The target is a bacterial NIPSNAP domain-containing protein.

Target sequence: MDWGLHERKEGAMIVELRTYRLKAGCCEAFLEAFRAKSMPAHAEIGMKIAGPWVSLEEPDTFFFMRGFPDMESREPMKAKFYEGELWKRELEAQLMPMIVSYEVVLVEMREDGVKWT

Starting antibody Fv, with heavy chain (HC) and light chain (LC) each numbered sequentially: VH: DVQLQESGPSLVKPSQTLSLTCSVTGDSTRYYPISWIRKFPGNRLEYMGYVFDEDVKNYNPSLKSRISITRDTSKNQYYLDLNSVTTEDTATYYCANNFFEYWGQGTLVTVSA VL: DIVLTQSPATLSVTPGNSVSLSCRASQSISSGLHWYQQKSHESPRLLIKAASTRASGIPSRFSGSGSGTDFTLSINSVETEDFGMYFCQQYYKVLVTFGGGTKLEIK

Co-folded model of the target and the binder:
């Protein structure tokens, strides 16, 4: 079964609005790995990313959006990334020790409502 | 500010599944990577694993064939299932946040025929 | 696995005296070593994070030092409420491990 190709409503997608709060002093290092490694790996799987954006008010806090073609593809696509070798061999050990907490809001939106990277 | 509390049965029979719940209160708008840790008689601590998201988890290799850690975002609850228990699984079970700054009070689970 | 070896297993001290507890890692963990106190019938309490930084609310009589493989928890002028178990813990690798503990008891 192809994750992103079964059937899409025109212009609609499922988006996670995510906030990560990091250990003090970790934001720059986290985002370096996020931009260089996490984002390309997400794109390769077919997940879309917008951001990241650093909070102007809370230290070591950033926001991003993670987009999926539909609700049915969301869990399988996430599983491909987190069960993948990049996560298991490199990113898990590097990134998880930096994360204090997170928030997720799940929304439906138009694909063209955001500039994806 | 964040409070964690374990709940579940205090007695489980050998070969059954031990099922525990960790409830997080005090900041219901945030989710935490949650770890499970157990303390055996004799004060040895063993890290069991964590869950961050339903697809982001890692288990101690010694338990990998028997353990499942899951969460219910609507209740801000995290679950530990340990299959096929034996008397060697008798321990006090704790949940804790990622940096182990917040621990639950612990719940003693005895595995006995 | 990163093995943490604590010594001594038991340390008897008269209140008012100072003590040092040792934790050795089987490989370098930089400053990724943390110290916990656990009193009877209580949950572990974080004392020192990253080898030397006191956690919020921890009295200044507790201090930590070391890096690499050798770490020390020092308690100056032990108070009666300090008796209990002390554990070191590493979170340098994803697979968290704990030391075997040191029991601090009244002499």
């Amino acid at each position: 079964m192809d994750w992103g190709l079964h059937e899409r409503k025109e212009g609609a997608m499922i988006v996670e609005l995510r906030t990560y709060r990091l250990k003090a002093g970790c934001c720059e290092a986290f985002l370096e790995a996020f931009r260089a490694k996490s984002m390309p790996a997400h794109a390769e799987i077919g997940m879309k990313i917008a951001g990241p954006w650093v909070s102007l008010e809370e230290p070591d806090t950033f926001f991003f959006m993670r987009g999926f073609p539909d609700m049915e593809s969301r869990e399988p696509m996430k599983a491909k990334f987190y069960e993948g070798e990049l996560w298991k061999r490199e990113l898990e050990a590097q990134l998880m020790p930096m994360i204090v907490s997170y928030e997720v809001v799940l929304v439906e939106m138009r694909e063209d409502g955001v500039k994806w990277t | 500010d964040v409070q964690l509390q374990e709940s579940g049965p205090s007695l489980v029979k050998p070969s059954q599944t031990l099922s525990l719940t960790c409830s997080v209160t005090g900041d219901s708008t945030r989710y935490y990577p949650i770890s499970w840790i157990r303390k055996f008689p004799g004060n040895r601590l063993e890290y069991m694993g964590y869950v961050f998201d339903e697809d982001v988890k890692n288990y101690n290799p010694s338990l990998k064939s028997r353990i499942s850690i899951t969460r219910d975002t609507s209740k801000n609850q995290y679950y530990l299932d340990l299959n096929s228990v034996t008397t060697e699984d008798t321990a006090t079970y704790y949940c804790a946040n990622n940096f182990f700054e917040y621990w639950g009070q612990g719940t003693l689970v005895t595995v006995s025929a | 696995d990163i093995v943490l070896t604590q010594s001594p297993a038991t340390l008897s001290v008269t209140p008012g005296n100072s003590v040092s507890l040792s934790c050795r890692a089987s490989q370098s963990i930089s400053s990724g070593l943390h110290w916990y106190q656990q009193k009877s019938h209580e949950s572990p309490r974080l004392l020192i994070k990253a080898a030397s930084t006191r956690a919020s609310g921890i009295p200044s009589r507790f201090s930590g030092s070391g890096s690499g493989t050798d770490f020390t928890l020092s308690i100056n002028s032990v108070e009666t409420e300090d008796f209990g178990m002390y554990f070191c813990q590493q979170y340098y690798k994803v697979l968290v491990t704990f030391g075997g503990g040191t029991k601090l008891e009244i002499k």

All structures and binding outcomes here are computed predictions, and none has been measured.

## Design 1: HC 54 and 98

Would HC p.Glu54His together with HC p.Asn98Ile be a gain or a loss for binding?

A predicted loss, so the starting design stays. In CDR-H2, His54 packs against target Glu75, removing a clash of negative charges. In CDR-H3, however, Asn98 hydrogen-bonds to the backbone of target Met96 and Ile99, which the nonpolar Ile98 only grazes. Isoleucine may suit this spot poorly, but the pairing leaves either mutation a suspect.

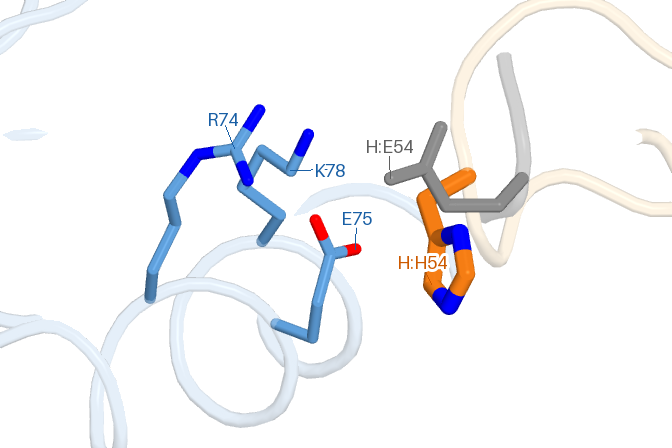
HC p.Glu54His beside target Arg74, Glu75 and Lys78, with the old side chain gray, the new one orange and the target's residues blue. Only one of the repeated predictions is pictured each time, with dashes for its possible hydrogen bonds; the discussion ignores those that don't recur across predictions.

## Design 2: HC 31 and 55

If HC p.Tyr31Gln and HC p.Asp55Asn were made, would you expect a stronger or weaker binder?

Stronger, by prediction, and both mutations carry forward. In CDR-H1, Gln31 keeps the tyrosine's packing and backbone pairing with target Tyr102 and adds a hydrogen bond to it. In CDR-H2, Asp55 sits near the like-charged target Glu75; neutral Asn55 hydrogen-bonds to it instead, and shifts its packing from target Ala79 to Tyr82.

Elsewhere, HC Thr29 gains a hydrogen bond to target Glu103, and contact with target Met96 passes from HC Pro33 to HC Val56. HC Asp53 loses its salt bridges to target Arg18 and Lys78. Better polar matching plausibly outweighs that loss, though neither mutation can be credited alone.

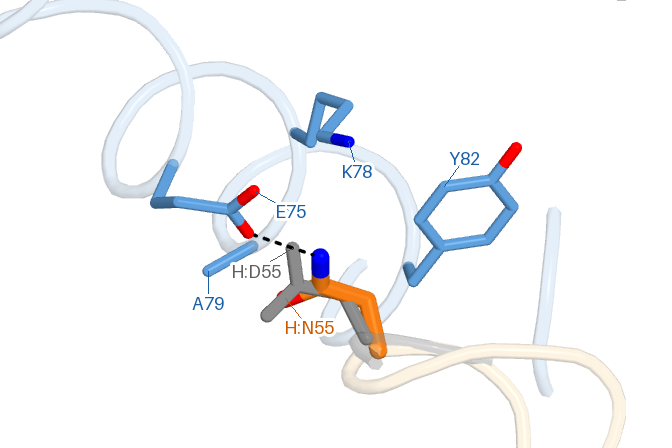
HC p.Asp55Asn with target Glu75, Lys78, Ala79 and Tyr82.

## Design 3: HC 98

If we introduced HC p.Asn98Gly, should we expect the binder to improve?

Yes, improvement is expected, and this becomes the best design so far. The asparagine's hydrogen bonds to the backbone of target Met96 and Ile99 vanish, and Gly98 makes no stable contact, so contacts do not explain the gain. Glycine may relieve crowding or let CDR-H3 bend more comfortably, which would also fit the decline with isoleucine.

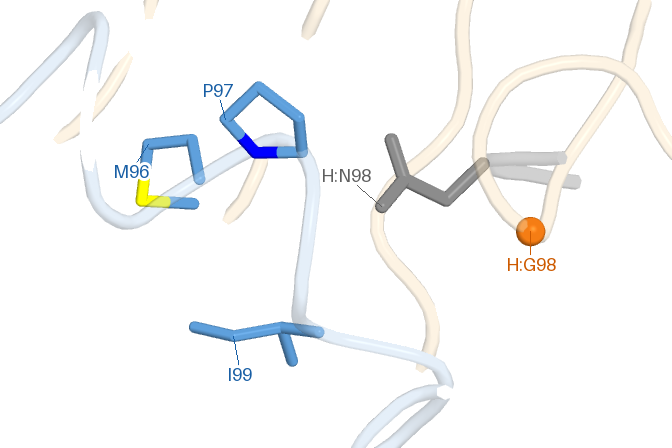
HC p.Asn98Gly with target Met96, Pro97 and Ile99.

## Design 4: HC 29

Is the HC p.Thr29Arg variant worth pursuing for binding?

Not for binding, which is predicted to be unchanged, so Thr29 stays. This CDR-H1 threonine hydrogen-bonds to target Glu103. Arginine could in principle form a salt bridge there, but it merely brushes target Tyr102 and Glu103, and the lost hydrogen bond seems to matter little.

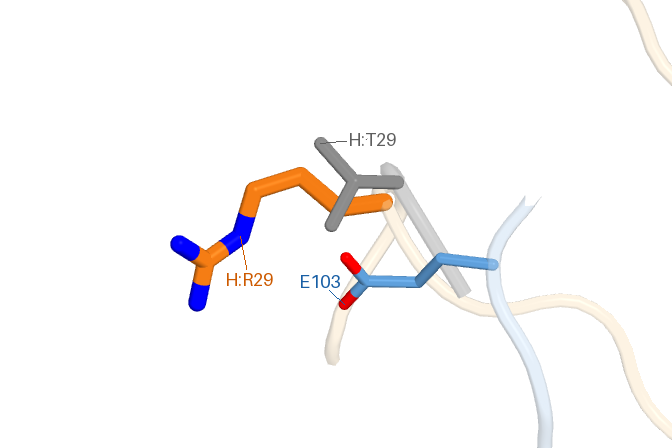
HC p.Thr29Arg with target Glu103.

## Design 5: HC 56

Would HC p.Val56Asn be a gain or a loss for binding?

Neither, by prediction, and Val56 is kept. In CDR-H2, valine packs against target Tyr82, Trp87 and Met96. Asparagine retains the aromatic contacts but loses the methionine, while neighboring HC Asn55 shifts from target Tyr82 to Ala79. The position apparently tolerates a polar side chain of similar size.

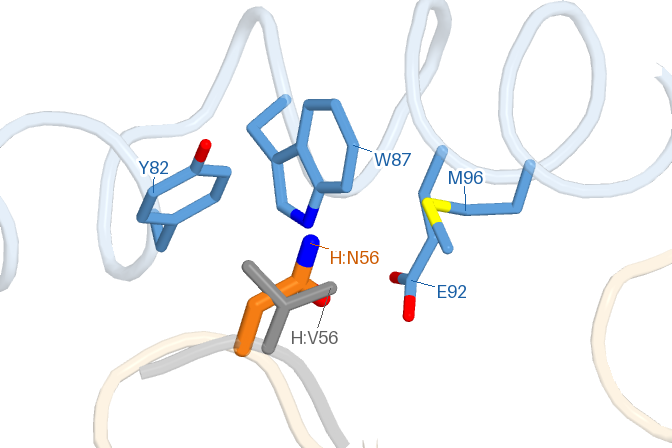
HC p.Val56Asn with target Tyr82, Trp87, Glu92 and Met96.

## Design 6: LC 94

If LC p.Val94Leu were made, would you expect a stronger or weaker binder?

Neither; modelled binding is comparable, so Val94 remains. Both side chains rest against target Glu92 and Ala93 from CDR-L3, and HC Phe99 trades contact with target Lys23 for Met96. The longer leucine finds no new partner, which may be why it brings no benefit.

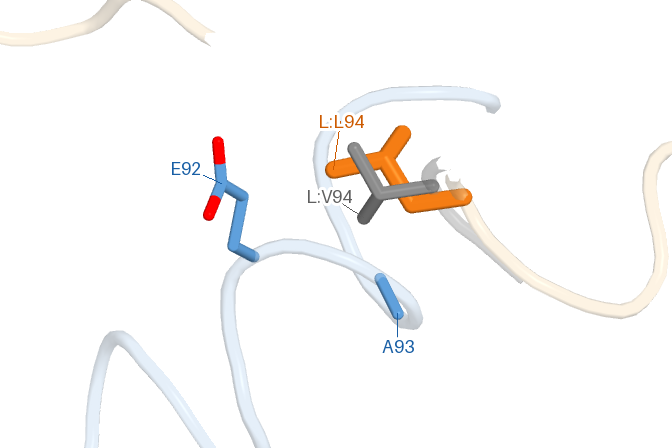
LC p.Val94Leu with target Glu92 and Ala93.

## Design 7: HC 33 and 99

If we introduced HC p.Pro33Leu and HC p.Phe99Trp, should we expect the binder to improve?

No, expect a decline, and neither mutation is kept. In CDR-H1, Pro33 only skims target Ile99, Val100 and Ser101, whereas Leu33 packs against target Met96. In CDR-H3, Trp99 keeps the phenylalanine's contacts with target Lys23 and Pro97, adding packing and a hydrogen bond to the backbone at Met96. These added contacts do not explain the decline. Two enlarged side chains may crowd the same methionine, but their effects cannot be separated.

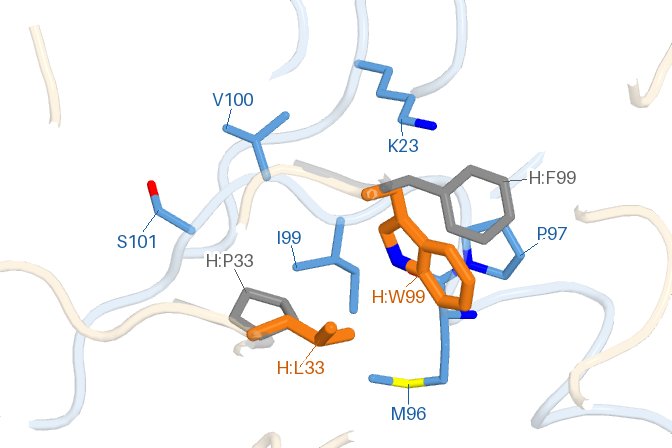
HC p.Phe99Trp and HC p.Pro33Leu with target Lys23, Met96, Pro97, Ile99, Val100 and Ser101.

## Design 8: HC 31 and 55

Is the variant with HC p.Gln31Leu and HC p.Asn55Arg worth pursuing for binding?

Not for binding, as no real change is predicted; Gln31 and Asn55 stay. Leu31 preserves the packing and backbone pairing with target Tyr102 but loses glutamine's extra hydrogen bond. Arg55 replaces a hydrogen bond to target Glu75 with salt bridges to Glu75 and Glu83, and packs on target Ala79 and Tyr82. A loss and a gain may cancel, or both positions may simply be tolerant.

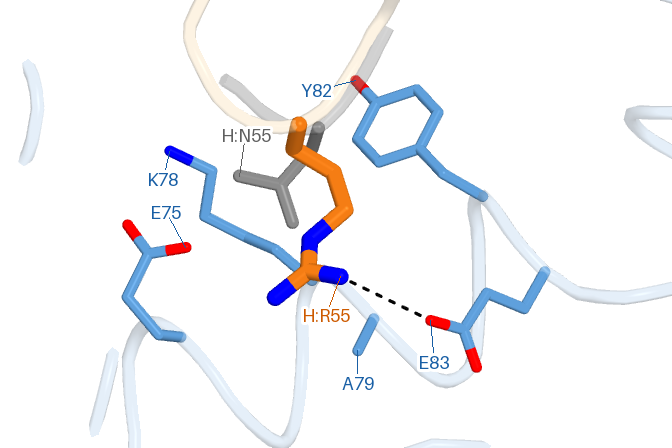
HC p.Asn55Arg with target Glu75, Lys78, Ala79, Tyr82 and Glu83.

## Design 9: HC 53

Would HC p.Asp53Thr be a gain or a loss for binding?

A large predicted loss, so Asp53 stays. This CDR-H2 aspartate makes only glancing contact with target Arg18 and Tyr102. Threonine packs against Tyr102, but the backbone hydrogen bond from HC Phe52 to that tyrosine disappears. Aspartate may support the loop's shape, or its charge may complement Arg18 even without a salt bridge.

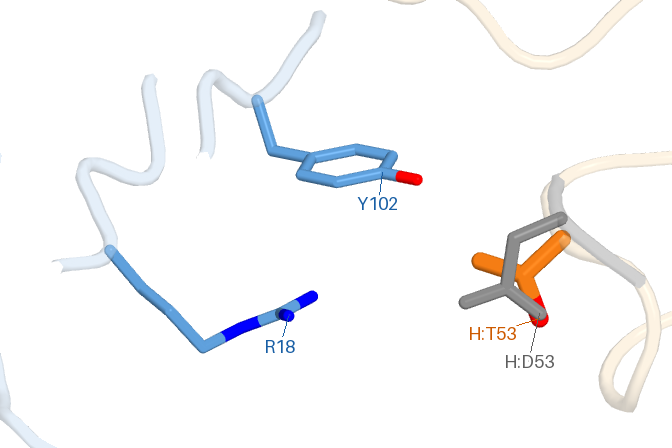
HC p.Asp53Thr with target Arg18 and Tyr102.

## Design 10: HC 30

If HC p.Arg30Lys were made, would you expect a stronger or weaker binder?

Neither; predicted binding is much as before, and Arg30 is retained. Both CDR-H1 side chains pack against target Arg21, Ser101 and Glu103, and both put a positive charge near Arg21. The swap probably changes little because it preserves both the packing and the repulsion.

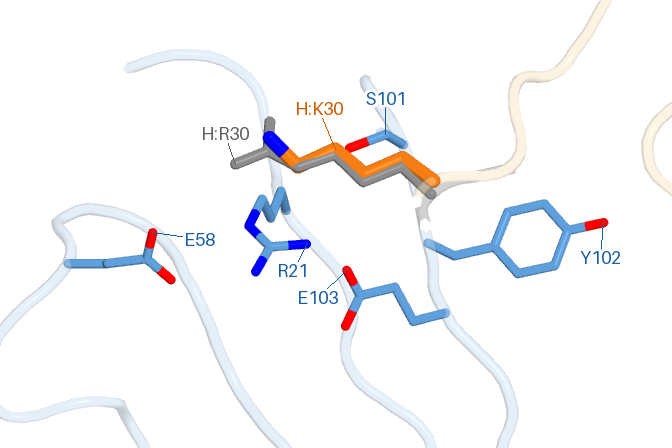
HC p.Arg30Lys with target Arg21, Glu58, Ser101, Tyr102 and Glu103.

## Design 11: HC 52

If we introduced HC p.Phe52Ser, should we expect the binder to improve?

No, expect a steep decline, so Phe52 stays. From CDR-H2, its ring packs against target Met96, Ile99 and Tyr102 while its backbone hydrogen-bonds to Tyr102. With serine, the complex cannot be modelled reliably. A small polar side chain presumably leaves this hydrophobic patch unfilled.

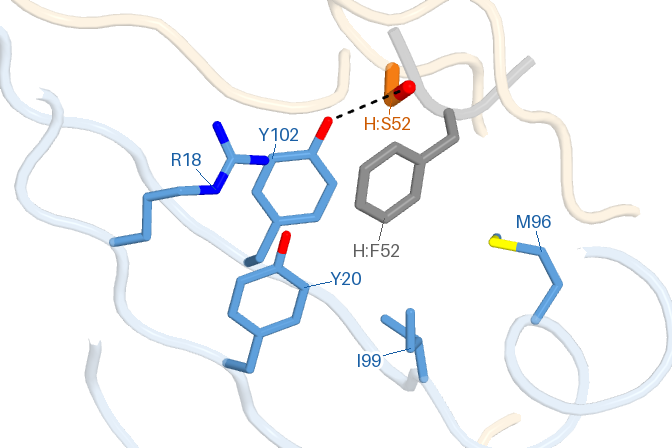
HC p.Phe52Ser with target Arg18, Tyr20, Met96, Ile99 and Tyr102.

## Design 12: HC 98

Is the HC p.Gly98Leu variant worth pursuing for binding?

No, it is predicted to bind worse, and Gly98 remains. Leucine packs against target Met96, where glycine has no lasting contact, yet the design suffers. Taken with the asparagine and isoleucine results, this suggests that room or backbone freedom matters more here than side-chain contact.

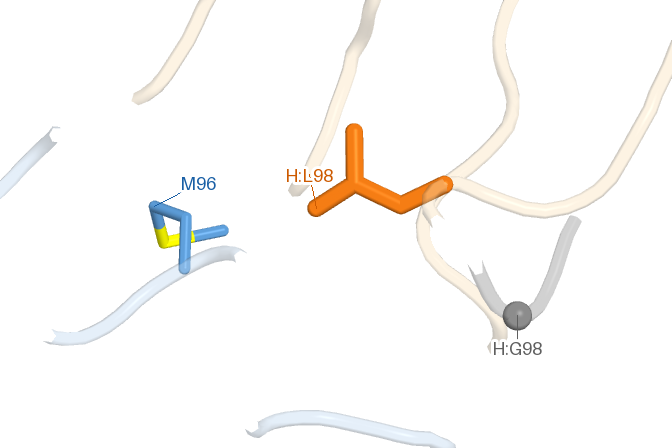
HC p.Gly98Leu with target Met96, the old binder laid onto the new pose.

## Design 13: HC 50

Would HC p.Tyr50Ala be a gain or a loss for binding?

A large loss is predicted, so Tyr50 is kept. This CDR-H2 tyrosine hydrogen-bonds to target Glu92 and packs against Glu92 and Met96. Alanine has neither ring nor hydroxyl, and the variant's placement on the target becomes uncertain. Tyr50 looks like an anchor, though which of its features matters more is unresolved.

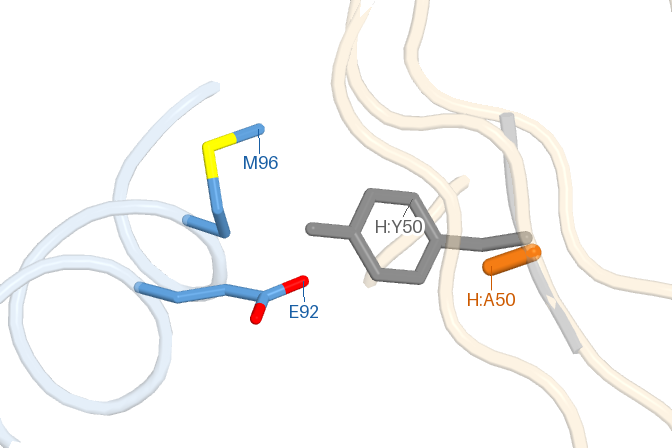
HC p.Tyr50Ala with target Glu92 and Met96, the variant laid onto the earlier design's pose.

## Design 14: HC 33

If HC p.Pro33Val were made, would you expect a stronger or weaker binder?

Stronger, by prediction, making this the best design so far. Where proline hardly reaches the target, Val33 packs against target Met96 and Ile99 and forms a backbone-to-backbone hydrogen bond with target Val100. HC Asn97 also gains a hydrogen bond to that residue's backbone, and HC Phe99 shifts from target Lys23 to Met96.

Unlike proline, valine has a backbone NH to donate, which may help it pair with the target's strand. Leucine has one too but shows no such pairing in Design 7, so valine's compact shape may also matter, although Trp99 clouds that comparison.

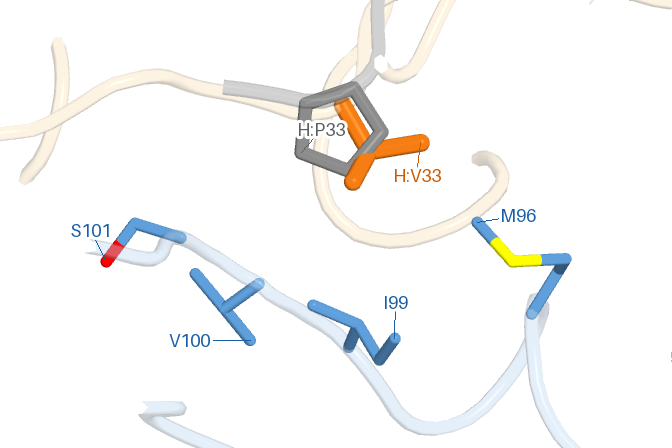
HC p.Pro33Val with target Met96, Ile99, Val100 and Ser101.

## Design 15: HC 52

If we introduced HC p.Phe52Asp, should we expect the binder to improve?

No, expect a sharp decline; Phe52 stays. Its ring now packs against target Tyr20 as well as Met96, Ile99 and Tyr102, and its backbone still bonds to Tyr102. Aspartate yields no trustworthy binding arrangement. As with serine, losing the large nonpolar ring is the likely cause, and burying a charge could add to the cost.

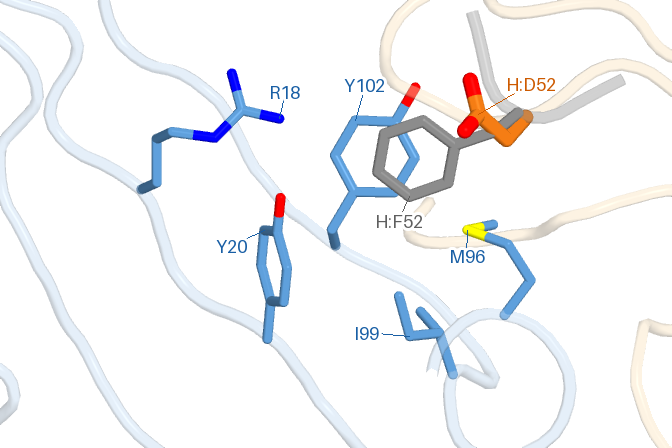
HC p.Phe52Asp with target Arg18, Tyr20, Met96, Ile99 and Tyr102, the variant laid onto the earlier design's pose.

## What the predictions favor

The best design overall is Design 14, carrying HC p.Tyr31Gln, p.Pro33Val, p.Asp55Asn and p.Asn98Gly. Its interface is modelled with confidence, and it is predicted to bind far better than the start.

Final sequences: VH: DVQLQESGPSLVKPSQTLSLTCSVTGDSTRQYVISWIRKFPGNRLEYMGYVFDENVKNYNPSLKSRISITRDTSKNQYYLDLNSVTTEDTATYYCANGFFEYWGQGTLVTVSA VL: DIVLTQSPATLSVTPGNSVSLSCRASQSISSGLHWYQQKSHESPRLLIKAASTRASGIPSRFSGSGSGTDFTLSINSVETEDFGMYFCQQYYKVLVTFGGGTKLEIK

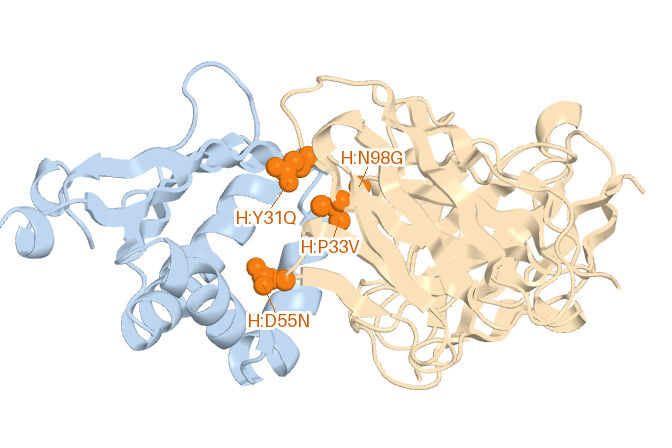
The whole final complex, with the target pale blue, the binder pale orange and the side chains that differ from the start as orange spheres.

The predictions favor aromatic anchors around target Met96: HC Phe52 on the patch it forms with Tyr20, Ile99 and Tyr102, and HC Tyr50 reaching target Glu92. They also favor backbone pairing with the target's strand, from HC Gln31 to Tyr102 and from the compact, nonpolar HC Val33 to Val100.

HC 53 does best as aspartate, despite its scant contact, and HC 98 as glycine, whose backbone bonds to target Lys23 in the final model. A neutral or positive residue at HC 55 appears to suit the nearby target Glu75, though that evidence comes from paired mutations and Asn55 has no firm contact in the final model. HC 29, 30 and 56 and LC 94 tolerate the substitutions tried, without benefit.

The predictions argue against small or polar replacements for the aromatic anchors, threonine at HC 53, and extra bulk toward target Met96, especially from HC 98.